The target is a bacterial response regulator.

Target sequence: MNKILIVDDEKAIRDVLSDTLSFLGYEVTVASSGHEGFSLFLNDSFGLVFTDMHMPGMDGWSLARRIKDKSPNTPVVLITGSEKETVMKKLKGSFVDTVLFKPACLEDIQKTVQRLLHSRALTRRGTPSVSDSVSSQRYMKAEEQ

Starting minibinder: MSEEEKLKEEVIRRLEESLDKLPPEDEWKVMLYIEMWKRGPLTDKDLERVKKVAEEQGLDDVVEAIEDALEFQKKQRQ

In silico complex, binder last:
Amino acid sequence: MNKILIVDDEKAIRDVLSDTLSFLGYEVTVASSGHEGFSLFLNDSFGLVFTDMHMPGMDGWSLARRIKDKSPNTPVVLITGSEKETVMKKLKGSFVDTVLFKPACLEDIQKTVQRLLHSRALTRRGTPSVSDSVSSQRYMKAEEQ
Amino acid sequence: MSEEEKLKEEVIRRLEESLDKLPPEDEWKVMLYIEMWKRGPLTDKDLERVKKVAEEQGLDDVVEAIEDALEFQKKQRQ
């Protein structure tokens, strides 16, 4: 569950995000396109996916949709330098769990990953609670706001 | 403070002074490495990546300082 997939078509960004998440103690796999990212996702188990928003072919929004079609409980984080108001409009109704705006600091990256992995781990442990189906609904509603 | 800590602080200071000279994307990357280094040791690989950015921007004194830190780090693992 400490395995994270990073999807970004820019090598320098893949490298720094990989180094950052590895420093924080996570196992990282990288992909250079949405298609490669989705292929890796289908062939391995990941606790969380980071994706860039703009990529040739399959962009981050489309990748998130495809991931959620196969695994609704896998968190998808979109990392972008795009204008906040434009991104927030499209986030409503999307399959992206949260957005980190570049330049995201180390603390924000860490807190986002910890929160999303912690929330998923509670759901996966099958803790006897009302949270499994309700958490999925609340999770989607919170990210839409 | 230790020799390692003095080298680390010197490299970080030089990197921070150079941030406004970097393209925005490189600025973000270097900021992340600085923040990581303030929390704990960077791997040799991480320091090599910071060195590459400094080389590409012609920051020779930063490159030399990073090389000193790398040498010290490798020596400490013997």
């Amino acid at each position: 569950m400490n395995k994270i997939l990073i999807v970004d078509d820019e090598k320098a960004i893949r490298d720094v995000l990989s180094d950052t998440l590895s420093f924080l103690g996570y196992e990282v796999t990288v992909a250079s396109s949405g298609h490669e990212g989705f292929s890796l996702f289908l062939n391995d188990s990941f606790g969380l996916v980071f994706t860039d928003m703009h990529m040739p072919g399959m962009d981050g929004w489309s990748l998130a949709r495809r991931i959620k079609d196969k695994s609704p409980n896998t968190p998808v984080v979109l990392i972008t330098g795009s204008e906040k108001e434009t991104v927030m409009k499209k986030l409503k109704g999307s399959f992206v769990d949260t957005v980190l705006f570049k330049p995201a600091c180390l603390e924000d990256i860490q807190k986002t990953v910890q929160r999303l992995l912690h929330s998923r781990a509670l759901t996966r442990r099958g803790t006897p609670s009302v949270s499994d189906s309700v958490s999925s609904q609340r999770y989607m509603k919170a990210e839409e706001q | 403070m230790s020799e390692e800590e003095k080298l680390k602080e010197e490299v970080i200071r030089r990197l921070e002074e150079s941030l406004d000279k970097l393209p925005p994307e490189d600025e973000w990357k270097v900021m992340l490495y600085i923040e990581m280094w303030k929390r704990g040791p960077l791997t040799d690989k991480d320091l090599e990546r910071v060195k590459k950015v400094a080389e590409e921007q012609g920051l020779d004194d930063v490159v030399e300082a990073i090389e000193d830190a790398l040498e010290f780090q490798k020596k400490q693992r013997q």

All structures and binding changes here come from a computational model that assesses predicted interfaces, and none is measured.

Design 1 introduces M36I into the starting binder, the initial template. M36, on helix 2, rests against target T20, F23 and L106. The predicted effect on affinity is strongly detrimental. I36 keeps T20 and F23 but no longer reaches L106, and binder R39 loses its hydrogen bond to target Q110. A shorter, β-branched side chain probably cannot span this patch as methionine does.

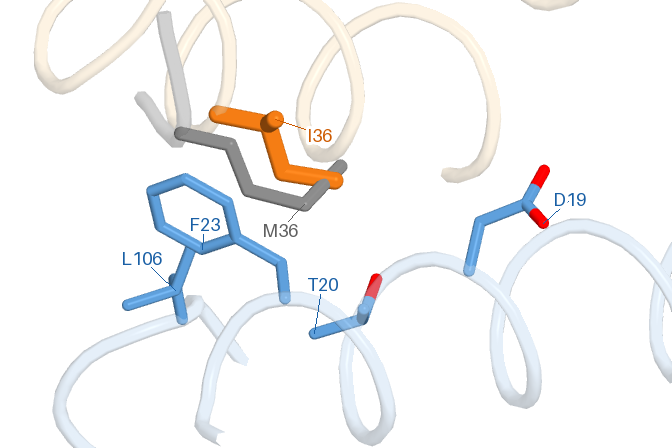
M36I near target T20, F23 and L106, with the old side chain gray, the new one orange and target residues blue. These views use one predicted model apiece and draw its polar contacts as dashes; some don't hold up in repeat predictions, and the text doesn't count them.

Design 2 combines K29Y and M36L. On helix 2, K29 lies against target A12 and V16, while M36 covers T20, F23 and L106. The model suggests that this variant binds less well. Both new residues keep these partners, and L36 adds target D19, but binder R39 and K45 lose their polar links to target Q110 and D19. The cost cannot be assigned to either mutation.

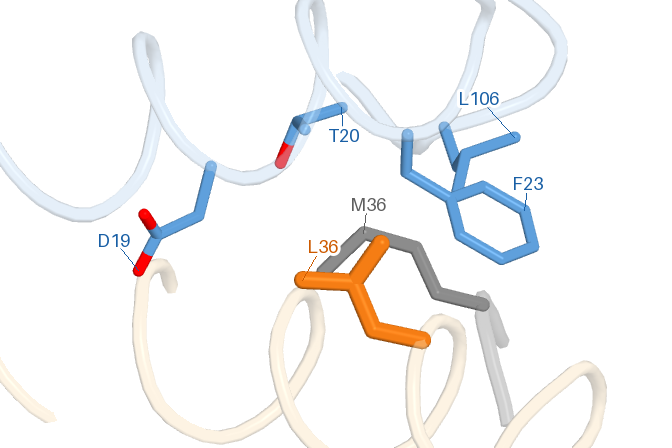
M36L with target D19, T20, F23 and L106.

Design 3 carries E25W and L32F, both on helix 2. E25 sits near the similarly charged target E10, and L32 nestles among target V16, C105 and L106. The computed binding call is a large loss. The model cannot place the binder reliably, so there are no new contacts to interpret. Either aromatic ring may be too bulky for its site.

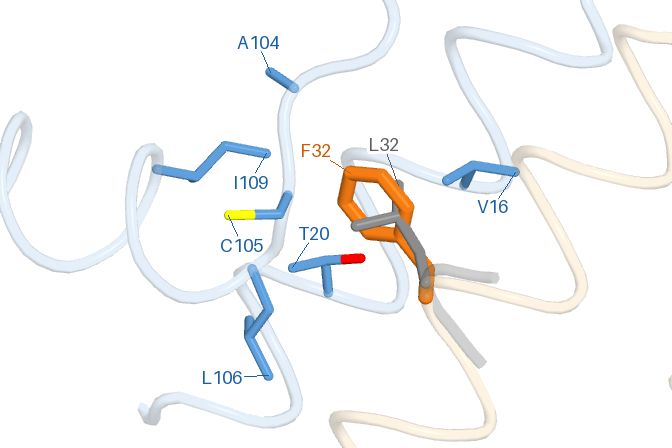
L32F with target V16, C105, L106 and I109.

Design 4 pairs M36A with K45F. M36 contacts target T20, F23 and L106, and K45, on helix 3, forms a salt bridge with target D19. These mutations are expected to lower affinity sharply. A36 touches only T20, while F45 trades the salt bridge for packing against D19 and F23. The ring apparently fails to replace the lost nonpolar coverage and charge pairing, whose separate contributions are unknown.

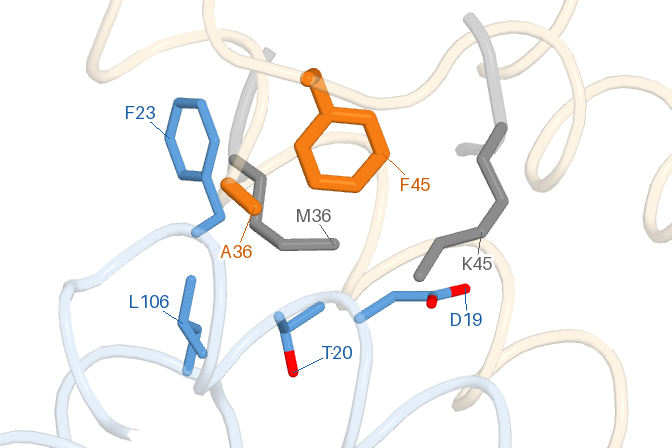
M36A and K45F with target D19, T20, F23 and L106.

Design 5 introduces L32V and E35K. L32 contacts target V16, C105 and L106, while E35, a turn along helix 2, leans on L106 and hydrogen-bonds to its backbone. The variant shows greatly reduced binding in the model. No dependable binding arrangement emerges. Valine may underfill the leucine site, or lysine may fail because it cannot accept a backbone hydrogen bond.

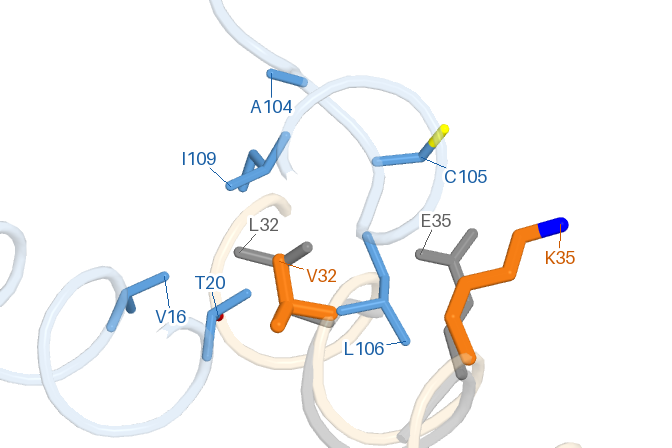
L32V and E35K with target V16, A104, C105 and L106.

Design 6 makes the single mutation M36R, replacing the methionine that spans target T20, F23 and L106. Its predicted effect on affinity is severely detrimental. R36 contacts D19 and F23 but leaves T20 and L106. Binder Y33 also loses its hydrogen bond and packing with target D19, and binder L32 leaves target C105. A charged tip seems to suit this largely nonpolar patch poorly and to disturb its neighbors.

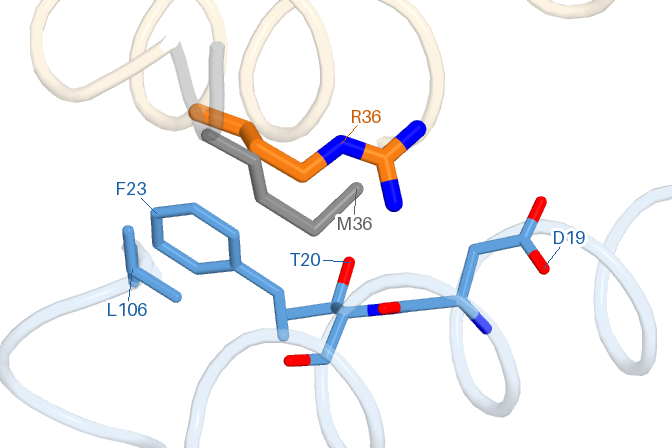
M36R with target D19, T20, F23 and L106.

Design 7 tests E25Q, at the binder glutamate close to target E10. The variant is predicted to bind about as well as the template. Q25 hydrogen-bonds to E10 and touches target I13. Removing a like-charge pair looks favorable, but it may matter little if the pair is screened by solvent. The mutation is not retained.

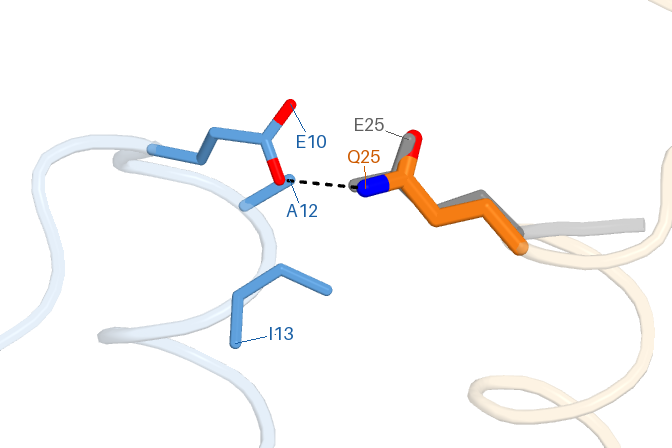
E25Q with target E10, A12 and I13.

Design 8 combines E25M and M36W. E25 neighbors target E10, and M36 lies across target T20, F23 and L106. The modelled binding call is a heavy loss. The binder's placement becomes uncertain, leaving no contacts to explain the result. A rigid indole could crowd the methionine site, although E25M may also contribute.

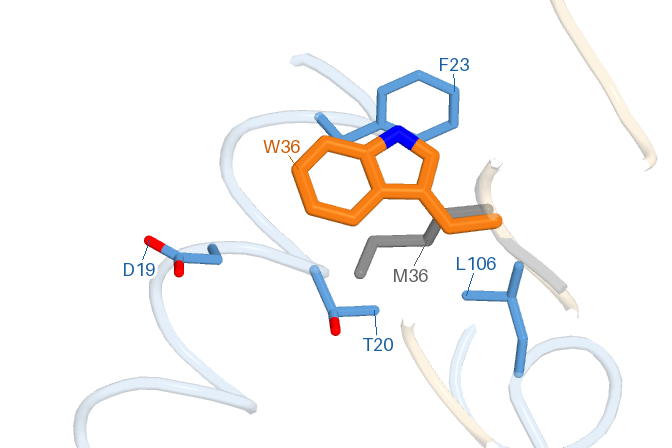
M36W with target T20, F23 and L106.

Design 9 introduces R49H on helix 3. R49 packs against and forms salt bridges with target D15 and D19, but also approaches the positive target K11. R49H is expected to raise affinity. H49 rests on D15 and hydrogen-bonds to D19, without the like-charge approach to K11. Elsewhere, binder E25 gains a salt bridge with target K102, and binder L32 reaches target I109. A compact, largely neutral ring may fit this mixed-charge surface better than arginine. This design becomes the template.

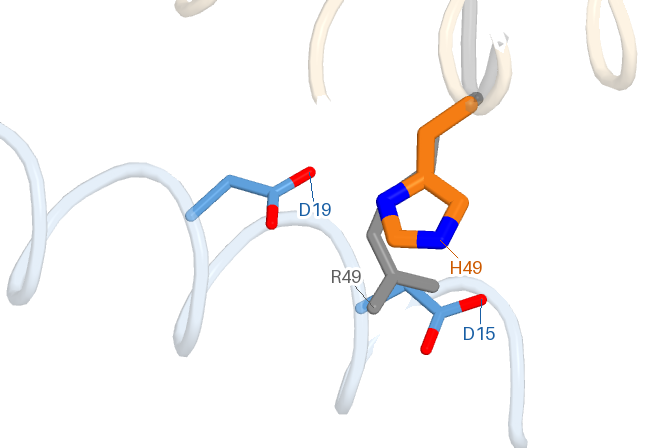
R49H with target D15 and D19, the old binder laid onto the new pose.

Design 10 adds E25R. In the new template, E25 lies near target E10, touches I13 and pairs with K102. The variant shows reduced binding in the prediction. R25 keeps I13 and forms a salt bridge with E10, but now faces the like charge of K102. The reversal exchanges one attraction and repulsion for another, and R25 may also compete with binder K29, which already pairs with target E10.

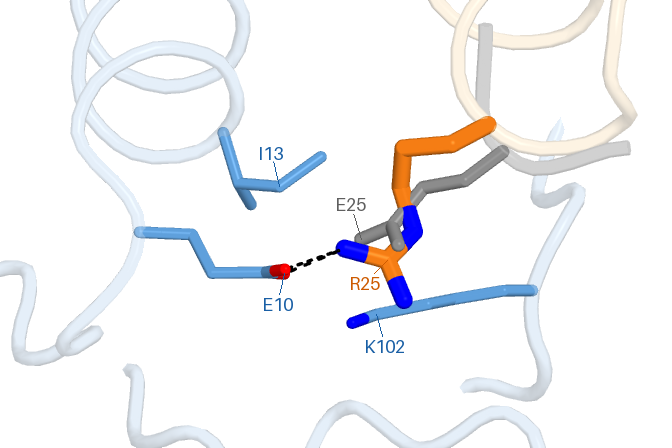
E25R with target E10, I13 and K102.

Design 11 tests R39K on helix 2, where R39 lies against target F23 and L106 and hydrogen-bonds to Q110. No appreciable effect on affinity is expected. K39 preserves the packing but drops the hydrogen bond, suggesting that the long aliphatic stem matters more than the bond to Q110. The template keeps R39.

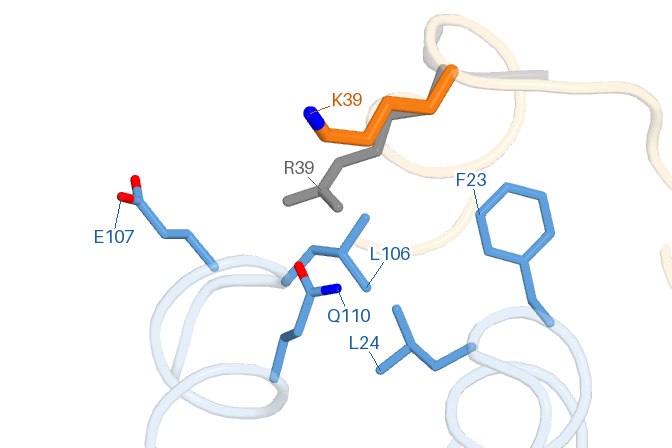
R39K with target F23, L106 and Q110.

Design 12 applies M36I to the H49 template, in which M36 still contacts target T20, F23 and L106. This variant is predicted to bind far less well. I36 again misses L106, and binder E25 loses its salt bridge with target K102. The recurrence in a different background supports the inference that position 36 needs reach as well as hydrophobicity.

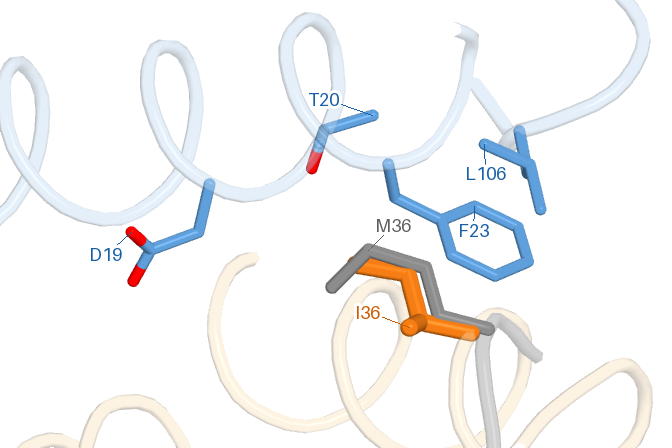
M36I in the H49 template, with target T20, F23 and L106.

Design 13 pairs K6R with D46P. K6, on helix 1, has no persistent contact with the target, while D46, on helix 3, sits against the similarly charged target D19. The computed binding call is a loss. R6 stays clear of the interface and P46 still touches D19, but binder E25 and K45 lose their salt bridges with target K102 and D19. Proline may distort helix 3 enough to outweigh the relief of repulsion, though its effect is not isolated.

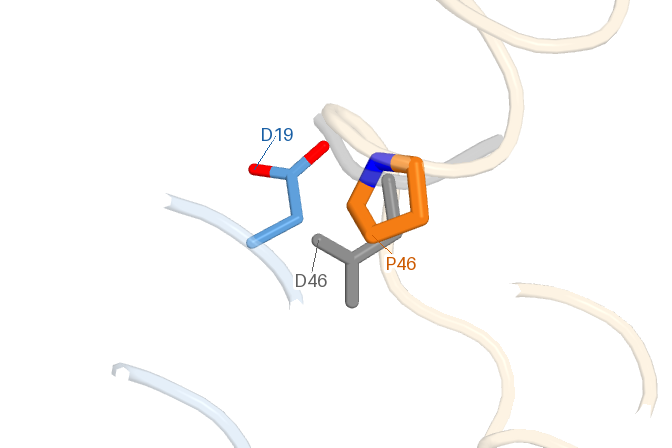
D46P with target D19.

Design 14 introduces W28F on helix 2. In the template, W28 is surrounded by target I13, L17, I79, K102 and P103 and hydrogen-bonds to the backbone of A104. W28F is expected to lower affinity greatly. F28 touches all the same residues but has no ring NH to donate to A104. The missing hydrogen bond is a likely cause, perhaps together with looser filling of the pocket.

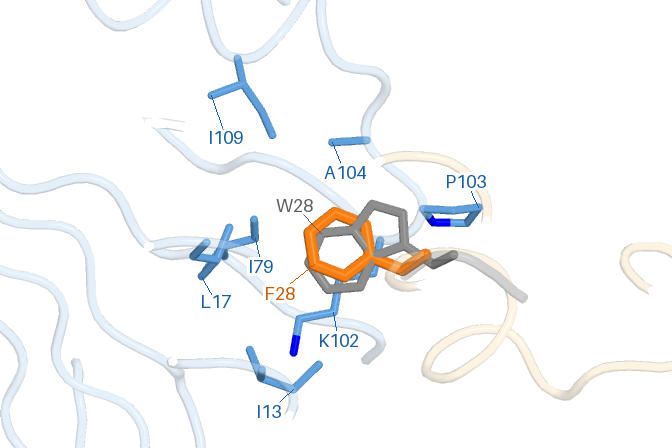
W28F with target I13, L17, I79, K102, P103 and A104.

Design 15 combines L32F and K45R. L32 fits among target V16, C105, L106 and I109, and K45 pairs with target D19. The variant shows much weaker modelled binding. The model again fails to settle on a bound arrangement. Because K45R conserves charge and L32F also appears in design 3, crowding at position 32 is the likelier explanation, although L32F is never tested alone.

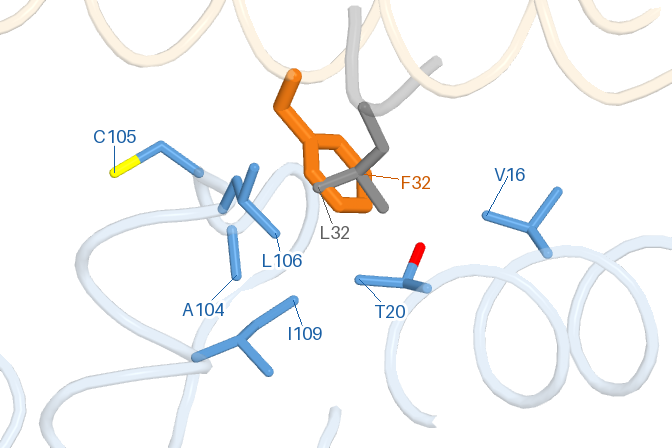
L32F with target V16, C105, L106 and I109.

Design 16 tests K29E. In the template, K29 forms a salt bridge with target E10 and lays its stem over A12, I13 and V16. The predicted effect on affinity is strongly detrimental. E29 retains only V16, and binder E25 loses target I13 and K102. An acid here probably repels E10 while covering less of the nonpolar surface.

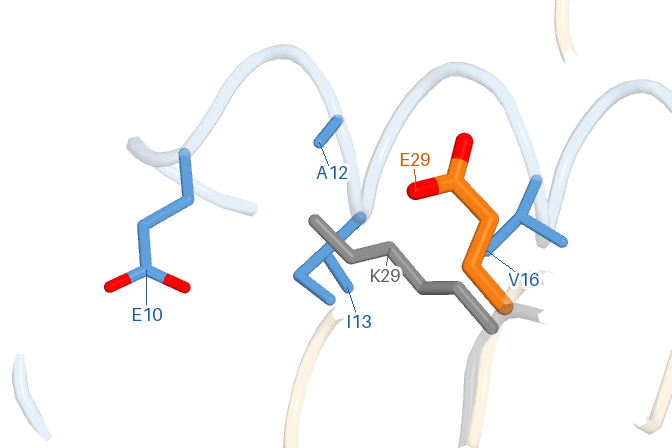
K29E with target E10, A12, I13 and V16.

Design 17 combines E25R and K29I. E25 touches target I13 and pairs with K102 near E10, while K29 pairs with target E10 and covers A12, I13 and V16. The variant is predicted to bind far better. R25 takes the salt bridge with E10 and keeps I13, without the close approach to K102 seen in design 10. I29 preserves the contacts with A12, I13 and V16. The difference from design 10 is K29I, which plausibly removes a competing positive charge and supplies a fully nonpolar cover. Whether K29I would help without R25 is untested. Both mutations are kept.

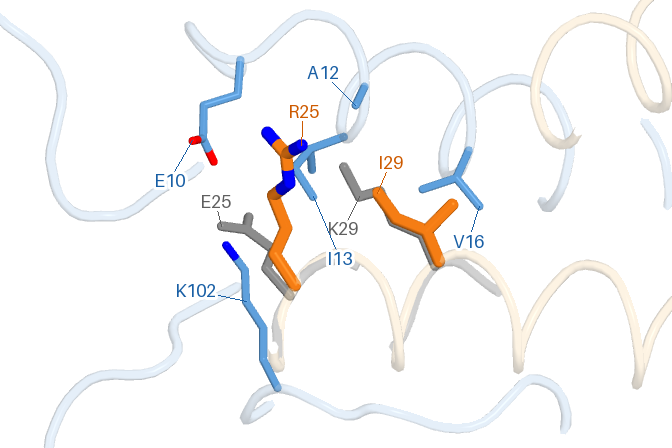
K29I and E25R with target E10, A12, I13, V16 and K102.

Design 17 is the best overall. It carries E25R, K29I and R49H, has a confidently modelled interface and is predicted to bind far better than the starting binder.

Final sequence: MSEEEKLKEEVIRRLEESLDKLPPRDEWIVMLYIEMWKRGPLTDKDLEHVKKVAEEQGLDDVVEAIEDALEFQKKQRQ

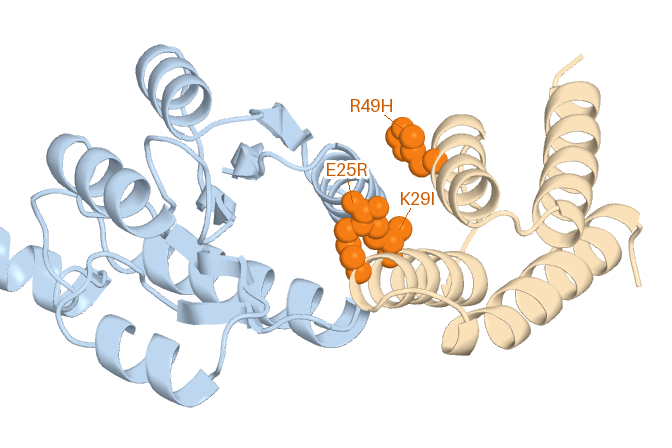
The final complex, with the target pale blue, the binder pale orange and side chains that differ from the start as orange spheres.

For this target, the predictions favor an interface carried by binder helix 2. Position 28 calls for tryptophan, filling the pocket around target I13, L17 and I79 and hydrogen-bonding to the A104 backbone. Position 36 favors a long, flexible, nonpolar methionine across target T20, F23 and L106. Leucine is the safest choice at 32, where smaller and larger replacements accompany large predicted losses, though always alongside another mutation.

Around this core, the predictions favor arginine at 25 for target E10 when paired with isoleucine at 29, and histidine at 49 beside target D15 and D19. Binder Y33 and E35 supply hydrogen bonds to target D19 and the L106 backbone, while position 39 accepts arginine or lysine. The predictions argue against phenylalanine at 28, β-branching or positive charge at 36, an acid at 29, positive charges at both 25 and 29 and, less certainly, proline at 46.